The site on the flagellar protein FliT from Chitinibacteraceae posed a problem of mixed chemistry: a binder had to cover tryptophan, leucine and methionine side chains spread across helices while accommodating the charged and polar groups among them.

Target sequence: MEELDTTQLLTAFNLLTRRMLGEARNARWDDMLADQQVWLTLQDELRDIQWENYSPEQRDVLKTLLVDTQQAIDELTALCAVWRPQLAAMLNGLHNSSRLRSAYRV

Starting minibinder: MEEIKKFLKEMLKLVEKYEKSGLSKVEIIQKIAKEAKKIMKKNPENPILKAVILFFINWIYINGGAEAAKEFINDLLEIIEEIEKEDKQ

Predicted structure:
Amino acid sequence: MEELDTTQLLTAFNLLTRRMLGEARNARWDDMLADQQVWLTLQDELRDIQWENYSPEQRDVLKTLLVDTQQAIDELTALCAVWRPQLAAMLNGLHNSSRLRSAYRV
Amino acid sequence: MEEIKKFLKEMLKLVEKYEKSGLSKVEIIQKIAKEAKKIMKKNPENPILKAVILFFINWIYINGGAEAAKEFINDLLEIIEEIEKEDKQ
Repeated sequence: MEELDTTQLLTAFNLLTRRMLGEARNARWDDMLADQQVWLTLQDELRDIQWENYSPEQRDVLKTLLVDTQQAIDELTALCAVWRPQLAAMLNGLHNSSRLRSAYRV
Repeated sequence: MEEIKKFLKEMLKLVEKYEKSGLSKVEIIQKIAKEAKKIMKKNPENPILKAVILFFINWIYINGGAEAAKEFINDLLEIIEEIEKEDKQ
């Protein structure tokens, strides 16, 4: 198989990140989960960009794409952090239902 | 609520085990996620546990593994403790 160059890898990473962002915005956590392994693999492959191999114009393109992707990741992180208030609410509801059921049962 | 606490304590043990094993960050994330998915599939009729597991897995993938896992686990256990503390009053 052909190896993707860094620009192609970063573009794929950006597109997947944007897809996952849409999934998180729509609370489609199952779909987001399905994307995570590929997402993590792409992130790992992009860890060590060899900047000396690129022209100033290529570096500008890569930096623009990196900034855009980081912005999407920051929003994705913020959306994923909703677990704390949402789970707290669910657990309070579960607890209150259990208490009420216990109070009225034999 | 006990099923959720059991899950969190089990995951904490796995996180600590995998950290000691010298596994890479990626390997730790993948192994923890695999075990969490198994528990989710074994408990299809517990929607709150499913929500906990989905948030947990997505959180550790996005936020980078063992430290993120411990943060989630300990914070949620603390939330549960506070909720249950009201019954002692």

The binder engaged this surface mainly through helices 3 and 4. All structures and binding effects were predicted from computer models, and none was measured. Each mutant was built on the current lead, initially the starting design, and its changes were carried forward only where stated.

## Asp75Trp, Ile79Asp and Asp87Gly

Binder Asp75 and Asp87 formed salt bridges with target Arg84 and Arg99, respectively; Asp87 also hydrogen-bonded to target His95, and Ile79 touched target Ala88. The mutant's predicted affinity was far lower than the starting design's. Trp75 and Asp79 both met Arg84, but binder Glu71 lost its bridge there, and Gly87 made little contact. The rearranged charges and a helix-weakening glycine may both have contributed.

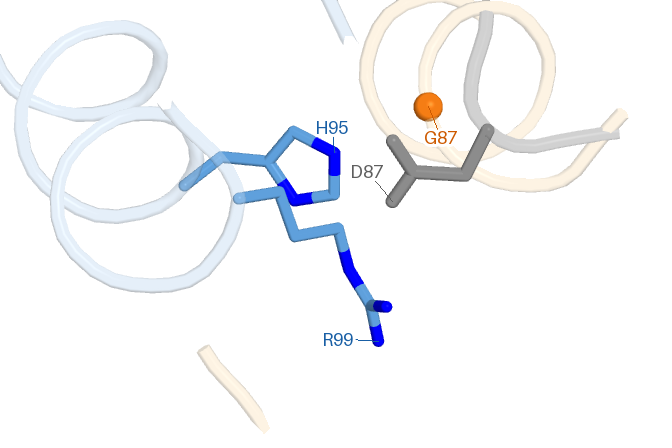
Asp87Gly near target His95 and Arg99, with the old side chain gray, the new one orange and target residues blue. Each close-up shows one of several predicted models, with close polar atoms joined by dashes; the text goes by what most predictions agree on, which may be fewer bonds.

## Leu54Tyr, Phe55Trp and Leu76Ala

Binder Leu54 lay against target Trp29, Asp30 and Leu33, Phe55 against target Trp29, Trp83, Gln86 and Leu87, and Leu76 against target Trp83, Leu87 and Leu91. Put simply, the mutant was predicted to stick much less tightly. Tyr54 hydrogen-bonded to Asp30 and Trp55 traded Trp29 for target Met90, while Ala76 reached only Trp83. Larger rings and lost leucine packing were plausible causes.

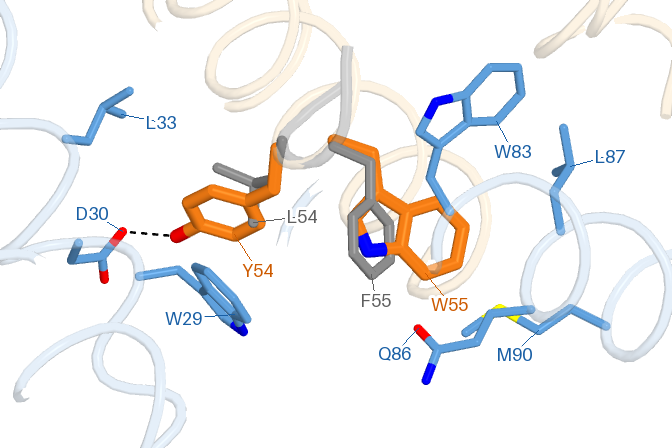
Phe55Trp and Leu54Tyr near target Trp29, Asp30 and Trp83.

## Lys50Arg and Leu54Glu

Binder Lys50 formed a salt bridge with target Asp30, which Leu54 also touched. Predicted binding after these changes was reduced. Arg50 had no stable contact, and Glu54 only grazed the target. A carboxylate so near Asp30 was probably repelled.

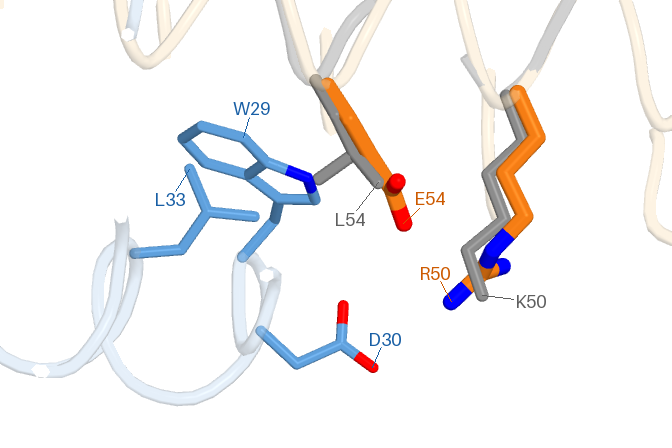
Leu54Glu and Lys50Arg near target Trp29, Asp30 and Leu33.

## Ile48Val and Lys50Arg

Binder Ile48 rested on target Met90 and Leu94, and Lys50 paired with target Asp30. Predicted affinity was higher, and this mutant became the current lead. Val48 retained Leu94, Arg50 bridged to Asp30, and binder Ile4 and Val26 reached target Leu91 and Asp44, respectively. The smaller valine may have let the binder settle closer. Arginine's presence here also implicated Glu54 in the preceding loss.

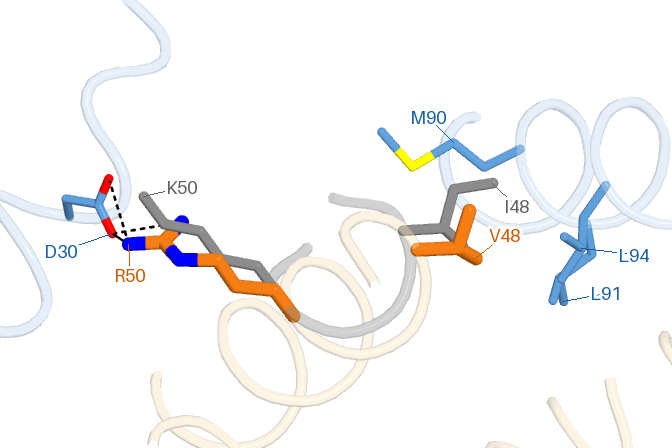
Ile48Val and Lys50Arg near target Asp30, Met90 and Leu94.

## Met1Leu and Glu84Gln

Binder Met1 contacted target Leu91 and His95, while Glu84 only brushed His95. In short, the mutant was expected to hold the target much less tightly. Leu1 kept methionine's partners, Gln84 had no stable contact, and binder Ile4 left Leu91. These modest shifts did not explain so large a loss.

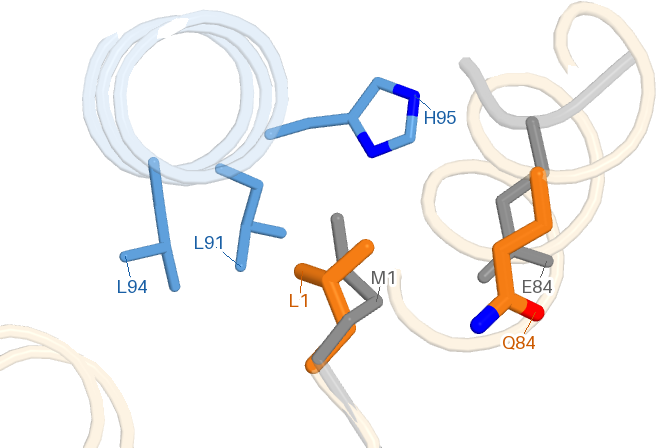
Met1Leu and Glu84Gln near target Leu91, Leu94 and His95.

## Ile62Tyr and Glu84Val

Binder Ile62 nestled among target Met32, Trp39, Leu76 and Thr77; Glu84 was peripheral. Computed binding was sharply reduced. Val84 made no lasting contact, Tyr62 exchanged Met32 and Thr77 for target Met20 and Cys80, and binder Asn58 lost its hydrogen bond to the target Trp29 backbone. The ring may have displaced helix 3, although Glu84Val could also have contributed.

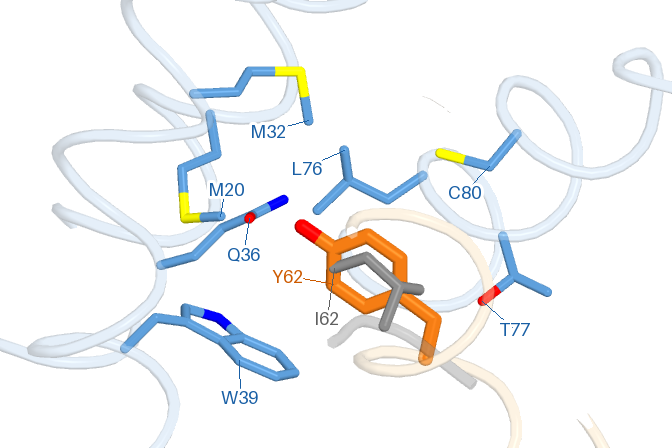
Ile62Tyr near target Met20, Met32, Trp39 and Leu76.

## Leu54Phe and Glu84Thr

Binder Leu54 spanned target Trp29, Asp30 and Leu33, with Glu84 skimming target His95. Predicted affinity was far below the current lead's. Thr84 stayed marginal, Phe54 touched only Trp29, and binder Phe55 and Asn58 lost their hold on that tryptophan. Crowding was plausible, but every mutant replacing Glu84 had fared much worse, so its loss could not be dismissed.

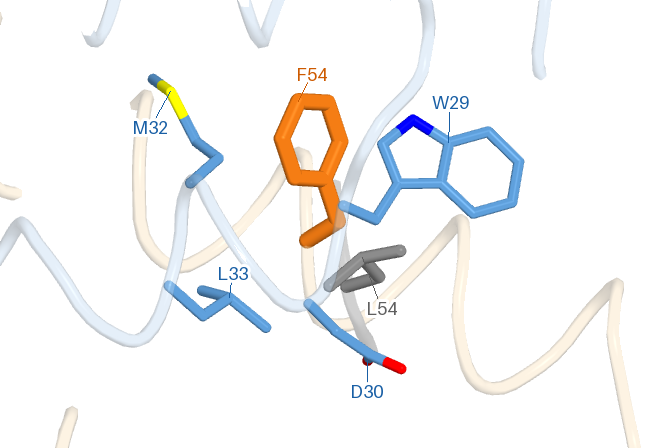
Leu54Phe near target Trp29, Asp30 and Leu33.

## Val48Leu and Phe55Leu

Binder Val48 touched target Leu94, and Phe55 sat among target Trp29, Val82, Trp83, Gln86 and Leu87. Put simply, the modelled grip was much weaker. Leu48 added target Met90 and Leu91, but Leu55 lost Val82 and Gln86, and contacts from binder helix 1 and its preceding loop diminished. Leu48 may have displaced that end of the binder, while Leu55 lacked a flat ring to set against the tryptophans.

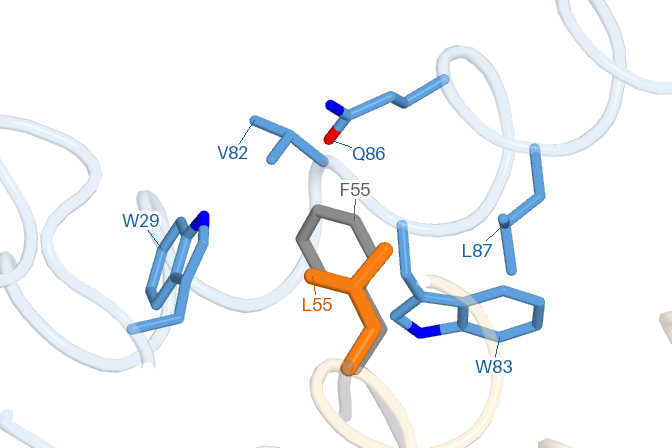
Phe55Leu near target Trp29, Trp83 and Leu87.

## Gln30Leu and Phe55Tyr

Binder Gln30 grazed target Leu40, and Phe55 occupied the patch around target Trp29 and Trp83. Binding was predicted to decline. Leu30 packed against target Gln37 and Leu40, while Tyr55 kept phenylalanine's partners except Val82. Burying a hydroxyl without a hydrogen-bond partner may have been costly.

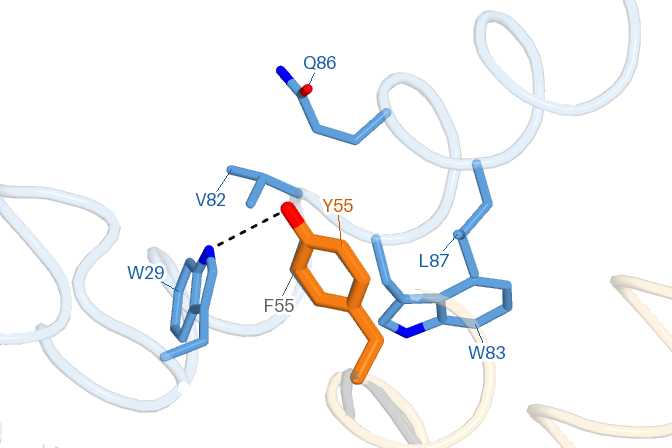
Phe55Tyr near target Trp29, Val82 and Trp83.

## Asn46Arg and Leu54Ile

Binder Asn46, in a loop, had no stable target contact; Leu54 met target Trp29, Asp30 and Leu33. Predicted affinity was higher, making this the current lead. Arg46 stayed off the interface and Ile54 touched only Trp29, but binder Asn58 gained a hydrogen bond to the target Leu33 backbone. Isoleucine's shape may have seated helix 3 better, though neither change was tested alone.

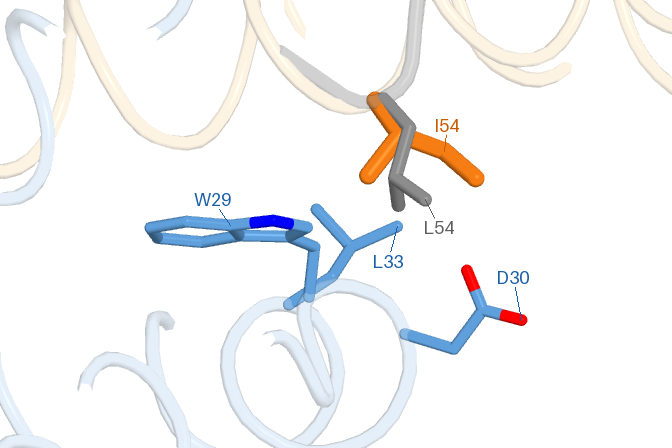
Leu54Ile near target Trp29, Asp30 and Leu33.

## Lys13Glu and Phe55His

Binder Lys13 had no steady partner, whereas Phe55 contacted target Trp29, Trp83, Gln86 and Leu87. In brief, the mutant was predicted to stick about as before, and the current lead was retained. Glu13 remained uninvolved. His55 kept the hydrophobic partners and hydrogen-bonded to Gln86, suggesting that a smaller, polar ring could serve here.

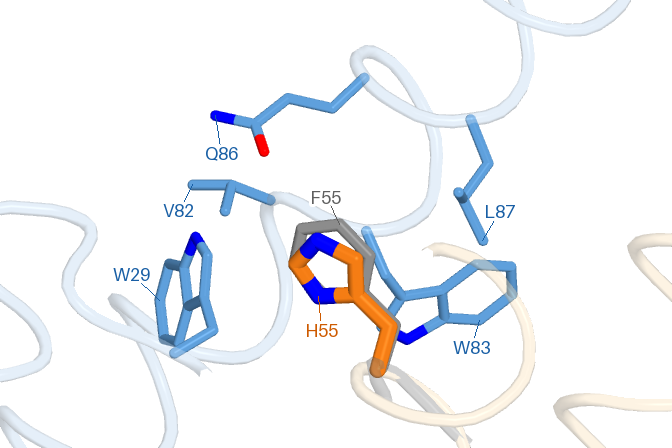
Phe55His near target Trp29, Trp83 and Gln86.

## Phe55Tyr, Tyr61Asn and Ile80Trp

Binder Phe55 lay by the target tryptophans, Tyr61 on target Gln36 and Leu40, and Ile80 on target Leu91. Computed binding was reduced. The replacements kept those partners, and Asn61 hydrogen-bonded to Gln36, but binder Met1 and Ile4 came away from Leu91. Bulky Trp80 may have displaced them, and Tyr55 was again a suspect.

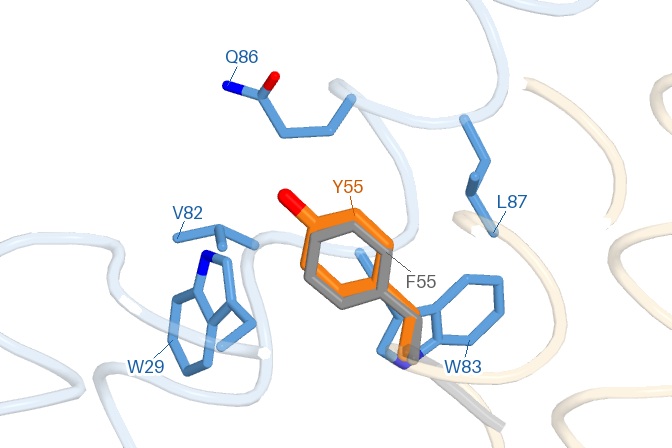
Phe55Tyr near target Trp29, Trp83 and Gln86.

## Phe55His, Asn63Val and Asp87Ser

Binder Phe55 contacted target Trp29, Trp83, Gln86 and Leu87, Asn63 brushed target Thr77, and Asp87 engaged target His95 and Arg99. Predicted affinity was higher, and all three changes entered the current lead. His55 kept the hydrophobic partners, Val63 remained marginal, and Ser87 preserved the His95 hydrogen bond without the Arg99 salt bridge. Binder Ile62 and Lys37 gained contact with target Gln36 and Leu33, respectively. Because the earlier His55 mutant had been neutral, the other changes may have mattered, though the contacts offered no clear cause.

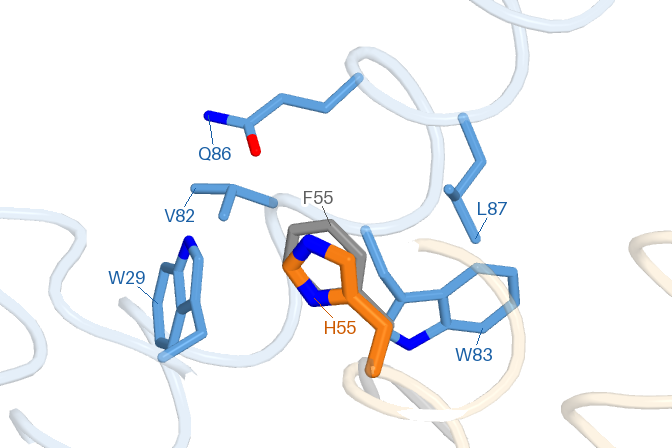
Phe55His near target Trp29, Trp83 and Leu87.

## Ile29Asp and Asn58Tyr

Binder Ile29 touched target Leu40. Asn58 lay on target Met32 and hydrogen-bonded to target Gln36 and the Trp29 and Leu33 backbone. Put simply, the mutant was expected to stick far less tightly. Tyr58 packed against target Trp29, Met32 and Cys80 without those bonds, while Asp29 and binder Val26 both left Leu40. Losing polar anchoring and hydrophobic cover together probably accounted for the drop.

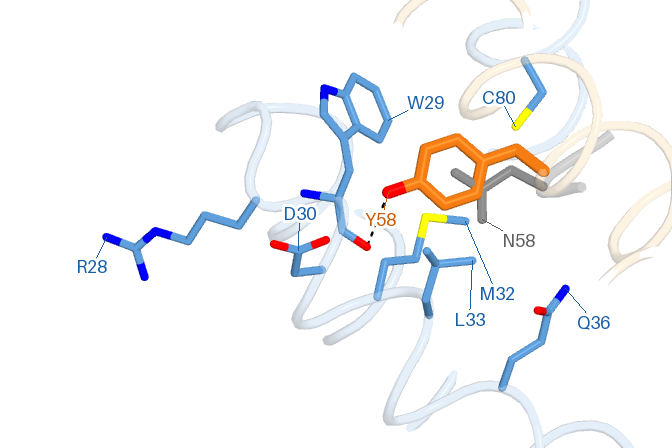
Asn58Tyr near target Trp29, Met32, Leu33 and Gln36.

## Trp59Leu and Phe72Met

Binder Trp59 covered target Cys80, Ala81 and Trp83, and Phe72 met target Trp83 and Leu87. Modelled binding was reduced. Leu59 scarcely reached the target, and Met72 retained only Trp83. The aliphatic side chains apparently could not replace the broad aromatic faces.

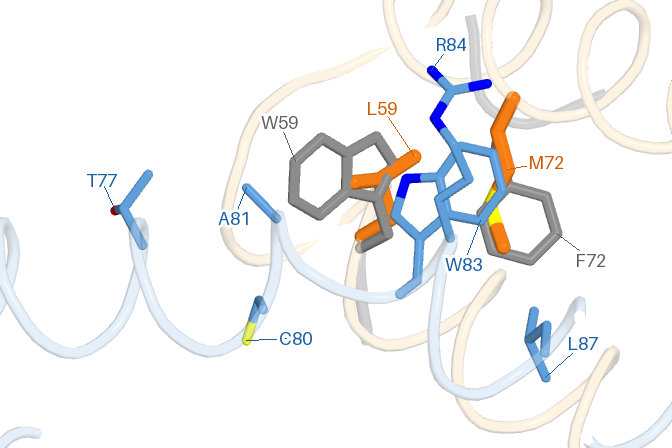
Trp59Leu and Phe72Met near target Cys80, Trp83 and Leu87.

## Gln30Phe and Arg50Lys

Binder Gln30 touched target Gln37, and Arg50 bridged to target Asp30. Predicted affinity was similar, so the current lead stood. Phe30 kept the Gln37 contact, while Lys50 had no stable partner. The salt bridge may have contributed little, unless Phe30 offset its loss.

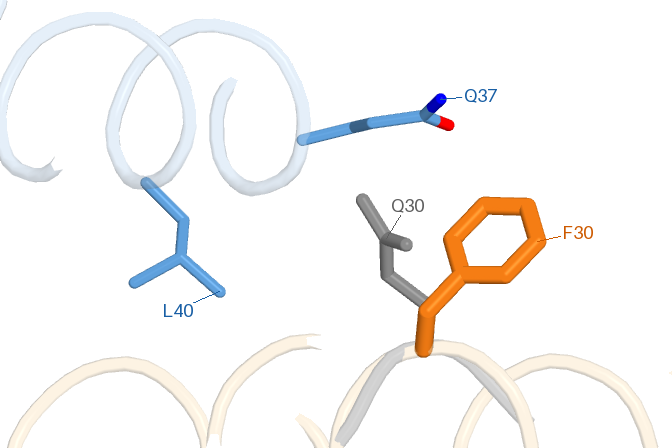
Gln30Phe near target Gln37 and Leu40.

## The resulting design and the site's preferences

The best design combined Asn46Arg, Ile48Val, Lys50Arg, Leu54Ile, Phe55His, Asn63Val and Asp87Ser. It was predicted to bind far better than the starting design, with a confidently modelled interface.

Final sequence: MEEIKKFLKEMLKLVEKYEKSGLSKVEIIQKIAKEAKKIMKKNPERPVLRAVIIHFINWIYIVGGAEAAKEFINDLLEIIEEIEKESKQ

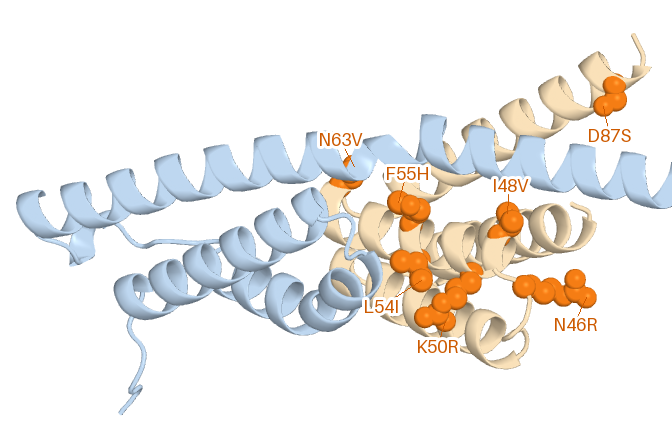
The final complex, with the target pale blue, the binder pale orange and side chains differing from the start as orange spheres.

Since changes were made in groups, preferences at single positions remained inferences. The predictions favored aromatic cover of target Trp83 by binder Trp59 and Phe72, with histidine or phenylalanine at binder position 55. They favored aliphatic binder residues elsewhere: Ile54 on target Trp29, Ile62 by target Trp39, Ile29 on target Leu40, Val48 by target Leu94, and Leu76 and Ile80 on target Leu91. Among polar contacts, they favored binder Asn58 bonded to the target backbone, binder Glu71 and Asp75 paired with target Arg84, and binder Ser87 bonded to target His95. Salt bridges to target Asp30 and Arg99 appeared dispensable.

The predictions disfavored mutants with rings at binder positions 54, 58, 62 or 80, with tyrosine, tryptophan or leucine at 55, or with acids at 29 or 54. Replacing binder Glu84 also accompanied large predicted losses, despite its minimal contact with the target.